# Tuning an antibody interface on a DsrE/DsrF-like protein

The starting design is an antibody Fv set against a largely acidic face of a DsrE/DsrF-like family protein.

Target: MMGKLFVVATYGADDPNRATLAFLAAKAAKENGDDVELFLMNDAVLLAREGVAKNIQGVGLAPFPELLEILQILEVPILICKPCAEARGMTEEDLVEGAEMSGMYDLAEKAVESSVLSI

Starting design: VH: QVQLQQSRAELARPGASVKMSCKASGYTRNFKFVQWVKQRPGQALEWIGYIGVKKGRTKNNQKFKDKATLTADKSSSTAYMQLSSLTSDDSAVYYCARWGREEAYWGQGTTLTVSS VL: DIVLTQSPAILSVTPGDSVSLSCRASQSVKKMLHWYQQRSHESPRLLITYASRLASGIPSRFSGNGSGTDFTLNINSVETEDFGMYFCQQLMDLPLTFGGGTKLEIK

Numbering runs sequentially along each chain. All structures and binding effects here come from computational prediction, not laboratory testing.

Heavy-chain CDR-H2 reaches the target's helical E69 and its loop around E97, while CDR-H3 forms salt bridges with target E37 and E75. The light chain covers the target helix bearing K30 and E31, plus nearby M2, I73 and L74. Each candidate is compared with the parent, the best design so far.

## The light-chain edge and neighboring heavy-chain loops

Heavy-chain F33V with light-chain R53H likely makes a better binder than the starting design. V33 gives up phenylalanine's packing on target Q72 and E97. H53 trades a salt bridge with target D35 for a hydrogen bond to the G33 backbone, and removes a positive charge near target K30. Heavy-chain R101 picks up D35 instead. Either substitution could be responsible, and both carry forward.

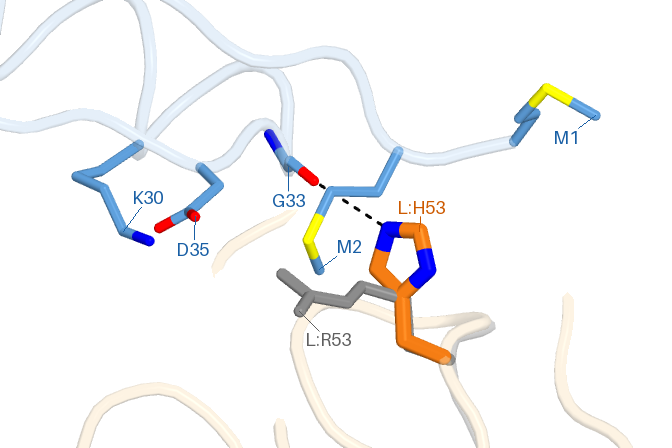
Light-chain R53H near target M2, K30, G33 and D35, with the old side chain gray, the new one orange and target residues blue. The close-ups each come from a single predicted structure, whose polar contacts are dashed; some don't hold up in repeat predictions, and the text doesn't count them.

Light-chain Y50M with L96I seems to hurt predicted binding. Methionine still touches target G33 but loses the ring's packing on target K30, and I96 drops a marginal contact with target I73. The parent stays.

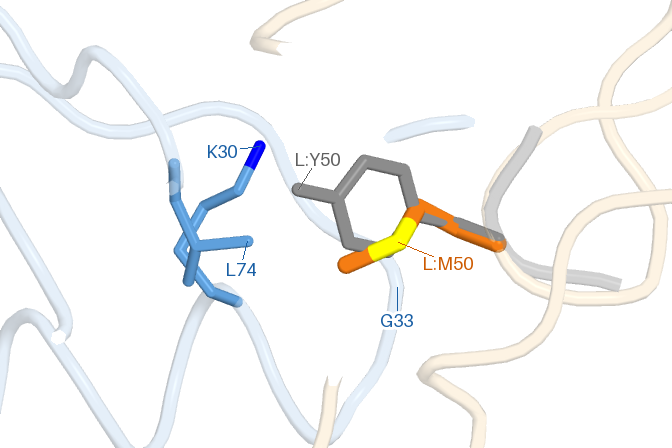
Light-chain Y50M beside target K30, G33 and L74.

With heavy-chain R57E, W99A and G100Y plus light-chain H53K, the modelled bond is weaker than the parent's. K53 preserves histidine's contacts and Y100 packs on target E75, but A99 no longer brushes target I73 and L74. E57 also brings negative charge toward an acidic region, a plausible cost.

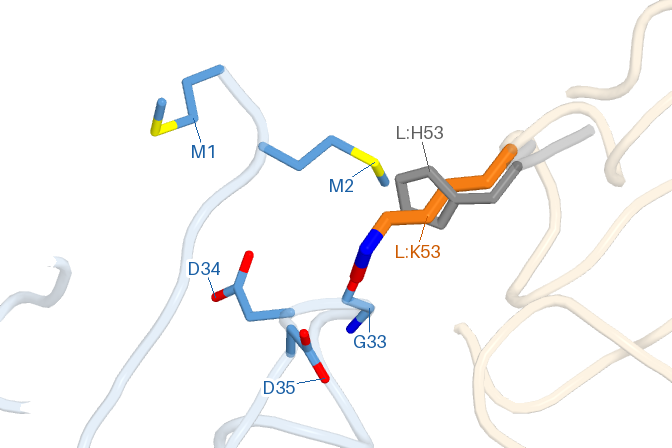
Light-chain H53K beside target M2, G33 and D35.

With heavy-chain K55L and G100D and light-chain H53F and L91Y in place, the binder is predicted to fall far short of the parent. No reliable pose emerges. Leucine cannot supply K55's side-chain hydrogen bond to the target E93 backbone, though any of these substitutions might be responsible.

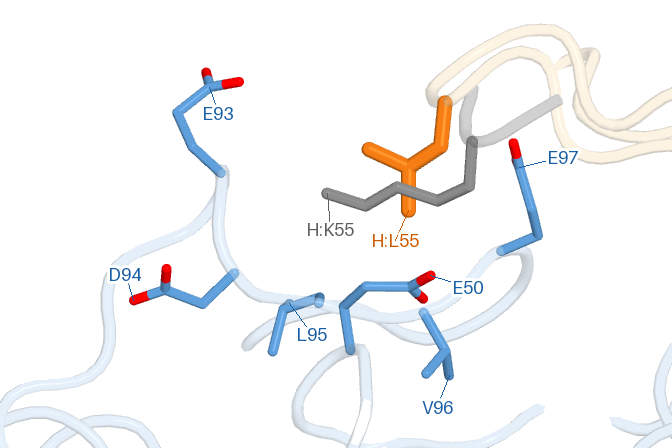
Heavy-chain K55L beside target E50, E93 and E97.

All told, the candidate with heavy-chain R29F and N30H and light-chain H53K and L91Y is expected to bind far more weakly. Its placement is again uncertain. The parent's R29 and N30 contribute little contact, whereas L91 rests against target L74, where tyrosine may be too bulky.

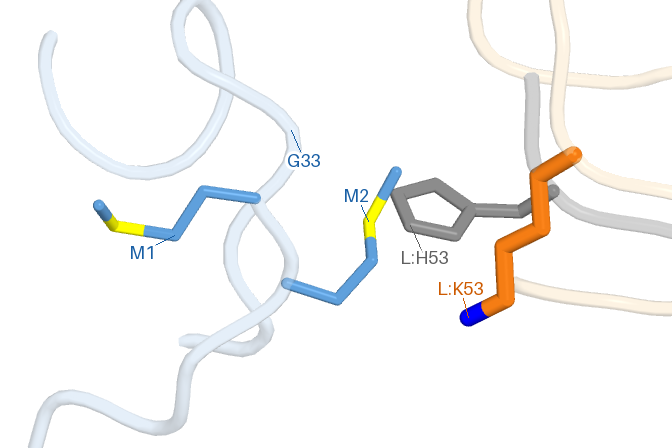
Light-chain H53K near target M1, M2 and G33.

## CDR-H2 and the light-chain contacts on the helices

Heavy-chain K55R with light-chain K30N, K31R and M32Y likely gives a much poorer binder. The light-chain substitutions rewrite a stretch that grips target E31 through packing, a salt bridge and a backbone hydrogen bond. Asparagine cannot keep that salt bridge, but without a trustworthy pose the cause stays open.

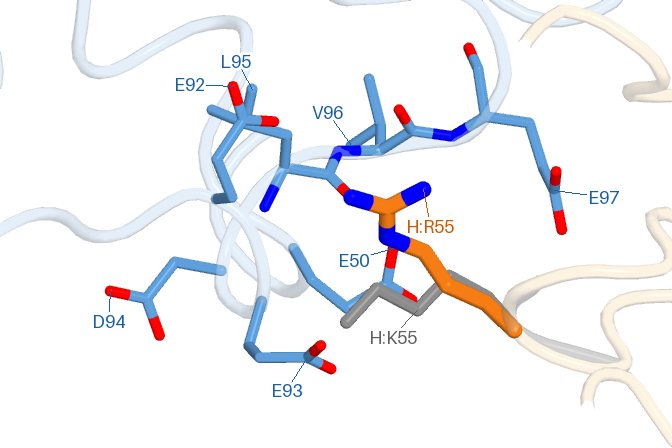
Heavy-chain K55R, laid onto the parent's pose, near target E50, E93 and E97.

Combining heavy-chain K32E, G52S and V53L with light-chain K30R seems to reduce predicted binding. Heavy-chain E32 and S52 gain hydrogen bonds to target E97, but L53 loses its own, and K54 releases the target loop. Light-chain R30 exchanges the salt bridge with target E31 for a hydrogen bond to N32. The new bonds apparently do not cover the losses.

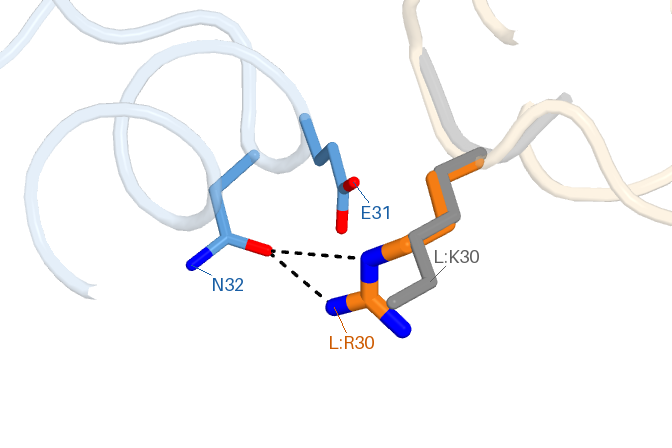
Light-chain K30R beside target E31 and N32.

In the candidate with heavy-chain K59P and light-chain K31R, the computed bond is far weaker. R31 keeps its backbone bond to target E31 and adds a hydrogen bond to the N32 backbone. Proline abandons K59's packing and salt bridge with target E69, and may distort CDR-H2. Heavy-chain R57 and N60 reach E69 instead, without rescuing the design.

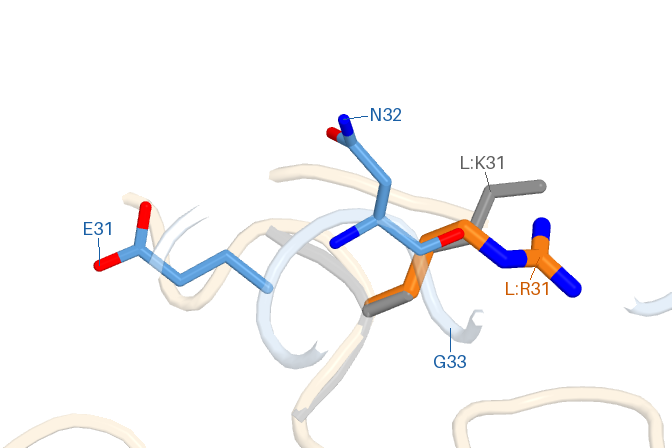
Light-chain K31R beside target E31, N32 and G33.

With heavy-chain K55E and light-chain L94N, the modelled binder appears to underperform the parent. E55 loses the hydrogen bond to the target E93 backbone and puts like charge beside target E97. Polar N94 no longer packs on target I73, and heavy-chain K59 lets go of E69. Both substitutions look chemically mismatched.

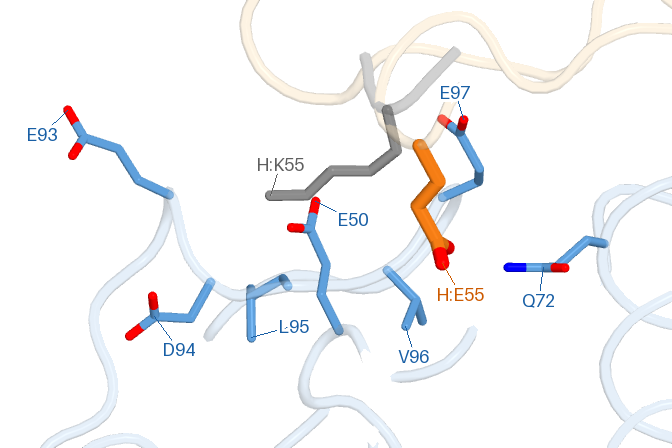
Heavy-chain K55E near target E50, V96 and E97.

## CDR-H3 and its surroundings

Overall, heavy-chain K54P with R101S is predicted to bind much more weakly. Proline packs on target E97 but loses K54's hydrogen bonds to that loop. Serine, short and neutral, gives up R101's salt bridges with target D35 and E37 and its packing on P77. Heavy-chain Y50 also leaves target E69.

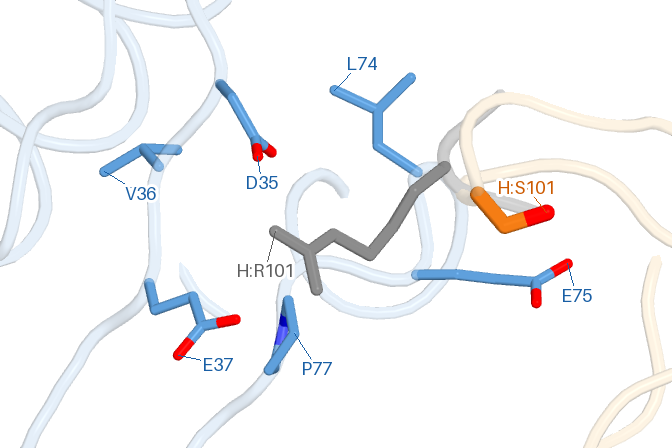
Heavy-chain R101S near target D35, E37 and P77.

Heavy-chain R29P with light-chain L91Y is likely a far poorer binder than the parent. R29 has no stable target contact to lose, although proline could reshape its loop. Every candidate containing L91Y has lacked a dependable pose, which suggests crowding at target L74, but the substitution is never tested alone.

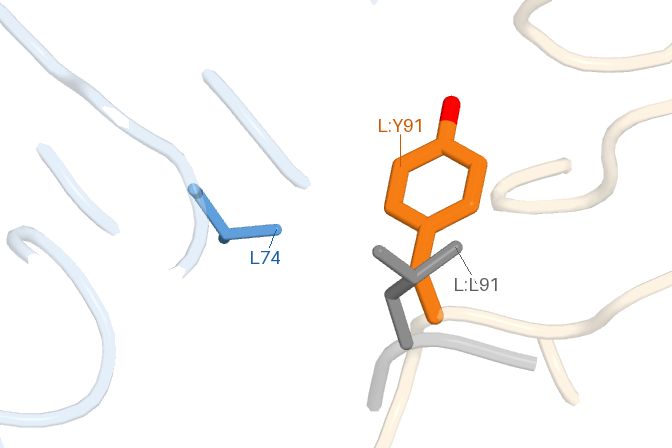
Light-chain L91Y beside target L74.

The heavy-chain set K32A, K54D, G100Y and R101G seems to hurt predicted binding severely. No convincing pose is found. It strips positive charge from a binder facing an acidic surface, including the arginine that bridges target D35 and E37, so poorer charge matching is one possible explanation.

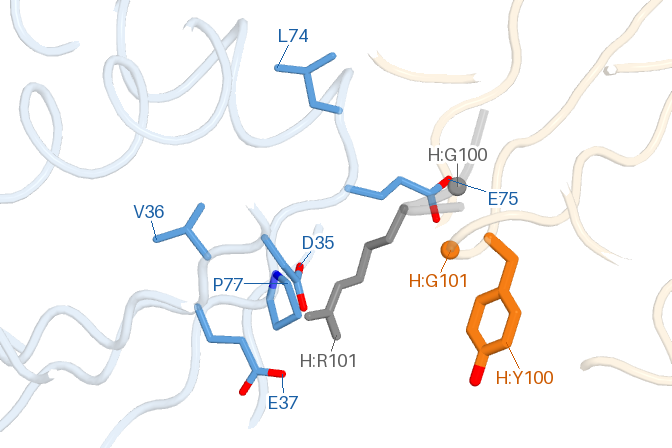
Heavy-chain R101G and G100Y, laid onto the parent's pose, near target D35, E37 and E75.

With heavy-chain N30K, W99T and G100Y plus light-chain H53R, the predicted bond is weaker than the parent's. R53 regains its salt bridge with target D35, along with the like charge near target K30. Y100 packs on target E75, but T99 loses touch with target I73 and L74, and heavy-chain K54 loses bonds to the target backbone.

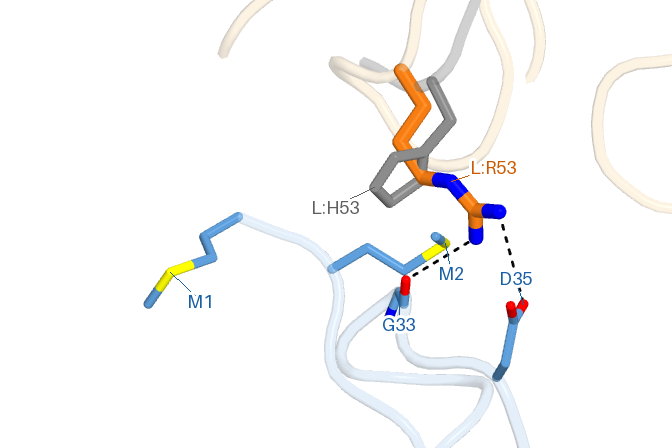
Light-chain H53R beside target M2, G33 and D35.

With heavy-chain N30D and R101F and light-chain K31V and L96F in place, the binder appears to trail the parent in prediction. F101 lies against target M2 and G33 through D35, and F96 against target I70 and I73. That packing apparently cannot offset losing R101's salt bridges and light-chain K31's backbone bond to target E31.

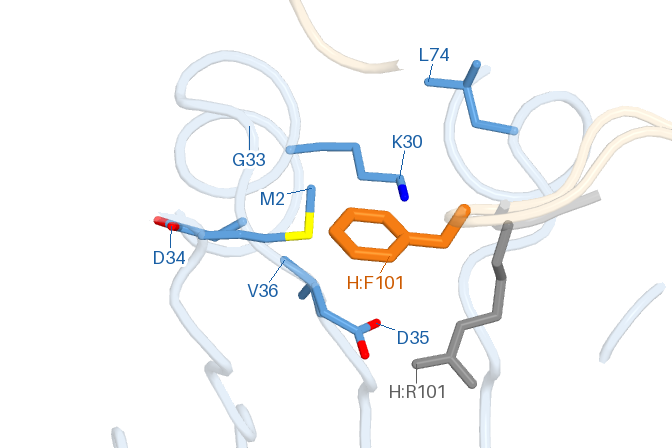
Heavy-chain R101F near target M2, G33, D34 and D35.

Taken together, heavy-chain N30M, G100E and R101G with light-chain L94F give weaker computed binding. F94 broadens the contact from target I73 to E69 and I70, but neither E100 nor G101 holds onto the target. Making CDR-H3 more negative near target D35, E37 and E75 probably outweighs the added packing.

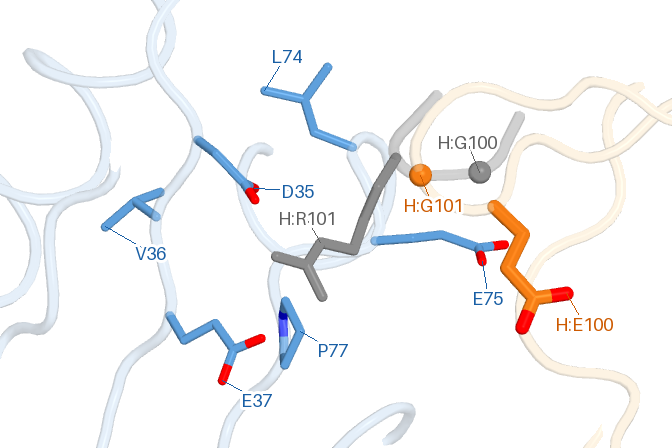
Heavy-chain R101G and G100E near target D35, E37 and E75.

## The two heavy-chain loops together

Heavy-chain K55R, W99L, G100A and E102Q likely make a better binder than the parent. R55 forms a salt bridge with target E50 and extends its backbone contacts from target E93 to D94 and L95, as suits arginine's multiple hydrogen-bond donors. L99 packs on target L74, while A100 remains marginal. Q102 removes a negative charge near target D35 and packs on M2.

All carry forward, with the credit shared. K55R also appeared in a much poorer candidate, so its partners evidently matter.

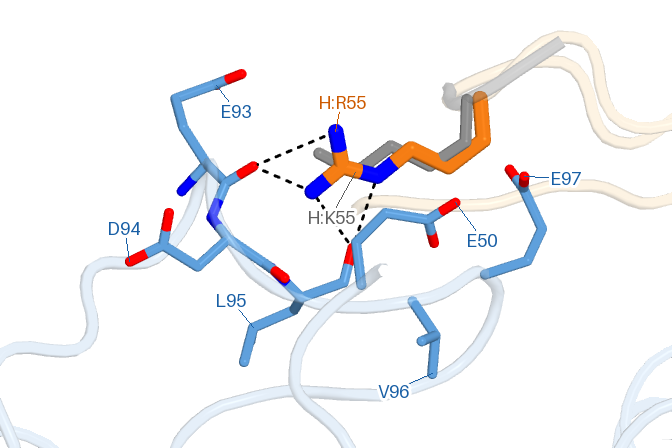
Heavy-chain K55R beside target E50, E93, D94 and L95.

Heavy-chain K32A, K54D, R57Q and A100H seem to help predicted binding over this new parent. Q57 trades a salt bridge with target E50 for hydrogen bonds to target Q72 and E97. H100 packs against and hydrogen-bonds to target E75, while A32 stays peripheral.

D54 keeps a backbone bond to target E97 but loses those to E92 and L95 and adds like charge, so its own contacts do not explain the gain. K32A and K54D fared badly earlier in a candidate lacking heavy-chain R101, which is present here. All of these substitutions are kept.

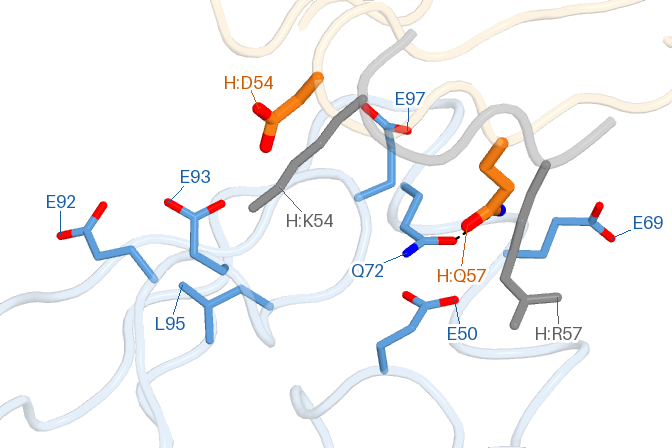
Heavy-chain K54D and R57Q near target E50, Q72 and E97.

## What this surface asks of a binder

That candidate is the best overall, predicted to bind far better than the start, with a confidently modelled interface. It carries heavy-chain K32A, F33V, K54D, K55R, R57Q, W99L, G100H and E102Q, plus light-chain R53H.

Final design: VH: QVQLQQSRAELARPGASVKMSCKASGYTRNFAVVQWVKQRPGQALEWIGYIGVDRGQTKNNQKFKDKATLTADKSSSTAYMQLSSLTSDDSAVYYCARLHRQEAYWGQGTTLTVSS VL: DIVLTQSPAILSVTPGDSVSLSCRASQSVKKMLHWYQQRSHESPRLLITYASHLASGIPSRFSGNGSGTDFTLNINSVETEDFGMYFCQQLMDLPLTFGGGTKLEIK

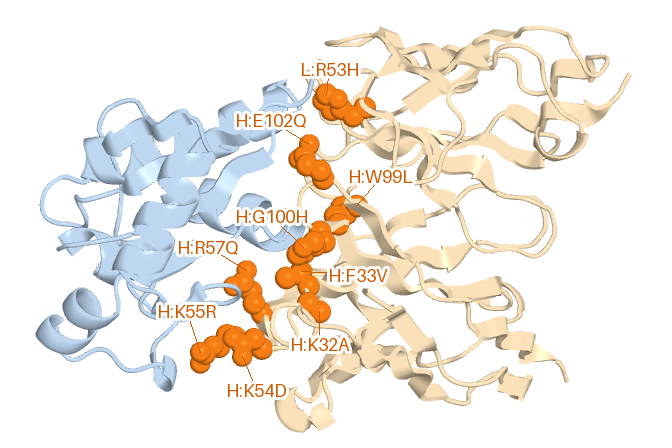
The final complex, with the target pale blue, the binder pale orange and side chains that differ from the start as orange spheres.

The predictions favor positive side chains placed on specific target carboxylates: heavy-chain R101 on D35 and E37, heavy-chain R98 on E75, heavy-chain K59 on E69, and light-chain K30 on E31. The target's E92 to E97 loop suits hydrogen bonds from heavy-chain R55 and the CDR-H2 backbone. Polar heavy-chain Q57, H100 and Q102 and light-chain H53 fill in around these anchors.

Target I73 and L74 suit moderate hydrophobic side chains, namely heavy-chain V33 and L99 and light-chain L91 and L94. Tyrosines serve at position 50 of both chains, the heavy-chain one on target E69 and the light-chain one on target K30.

The predictions argue against replacing heavy-chain R101, putting tyrosine at light-chain 91, adding prolines to CDR-H2, or placing acids at heavy-chain 55 or 100. Since substitutions always came in groups, these preferences are inferences, and the accepted heavy-chain D54 shows that charge matters position by position.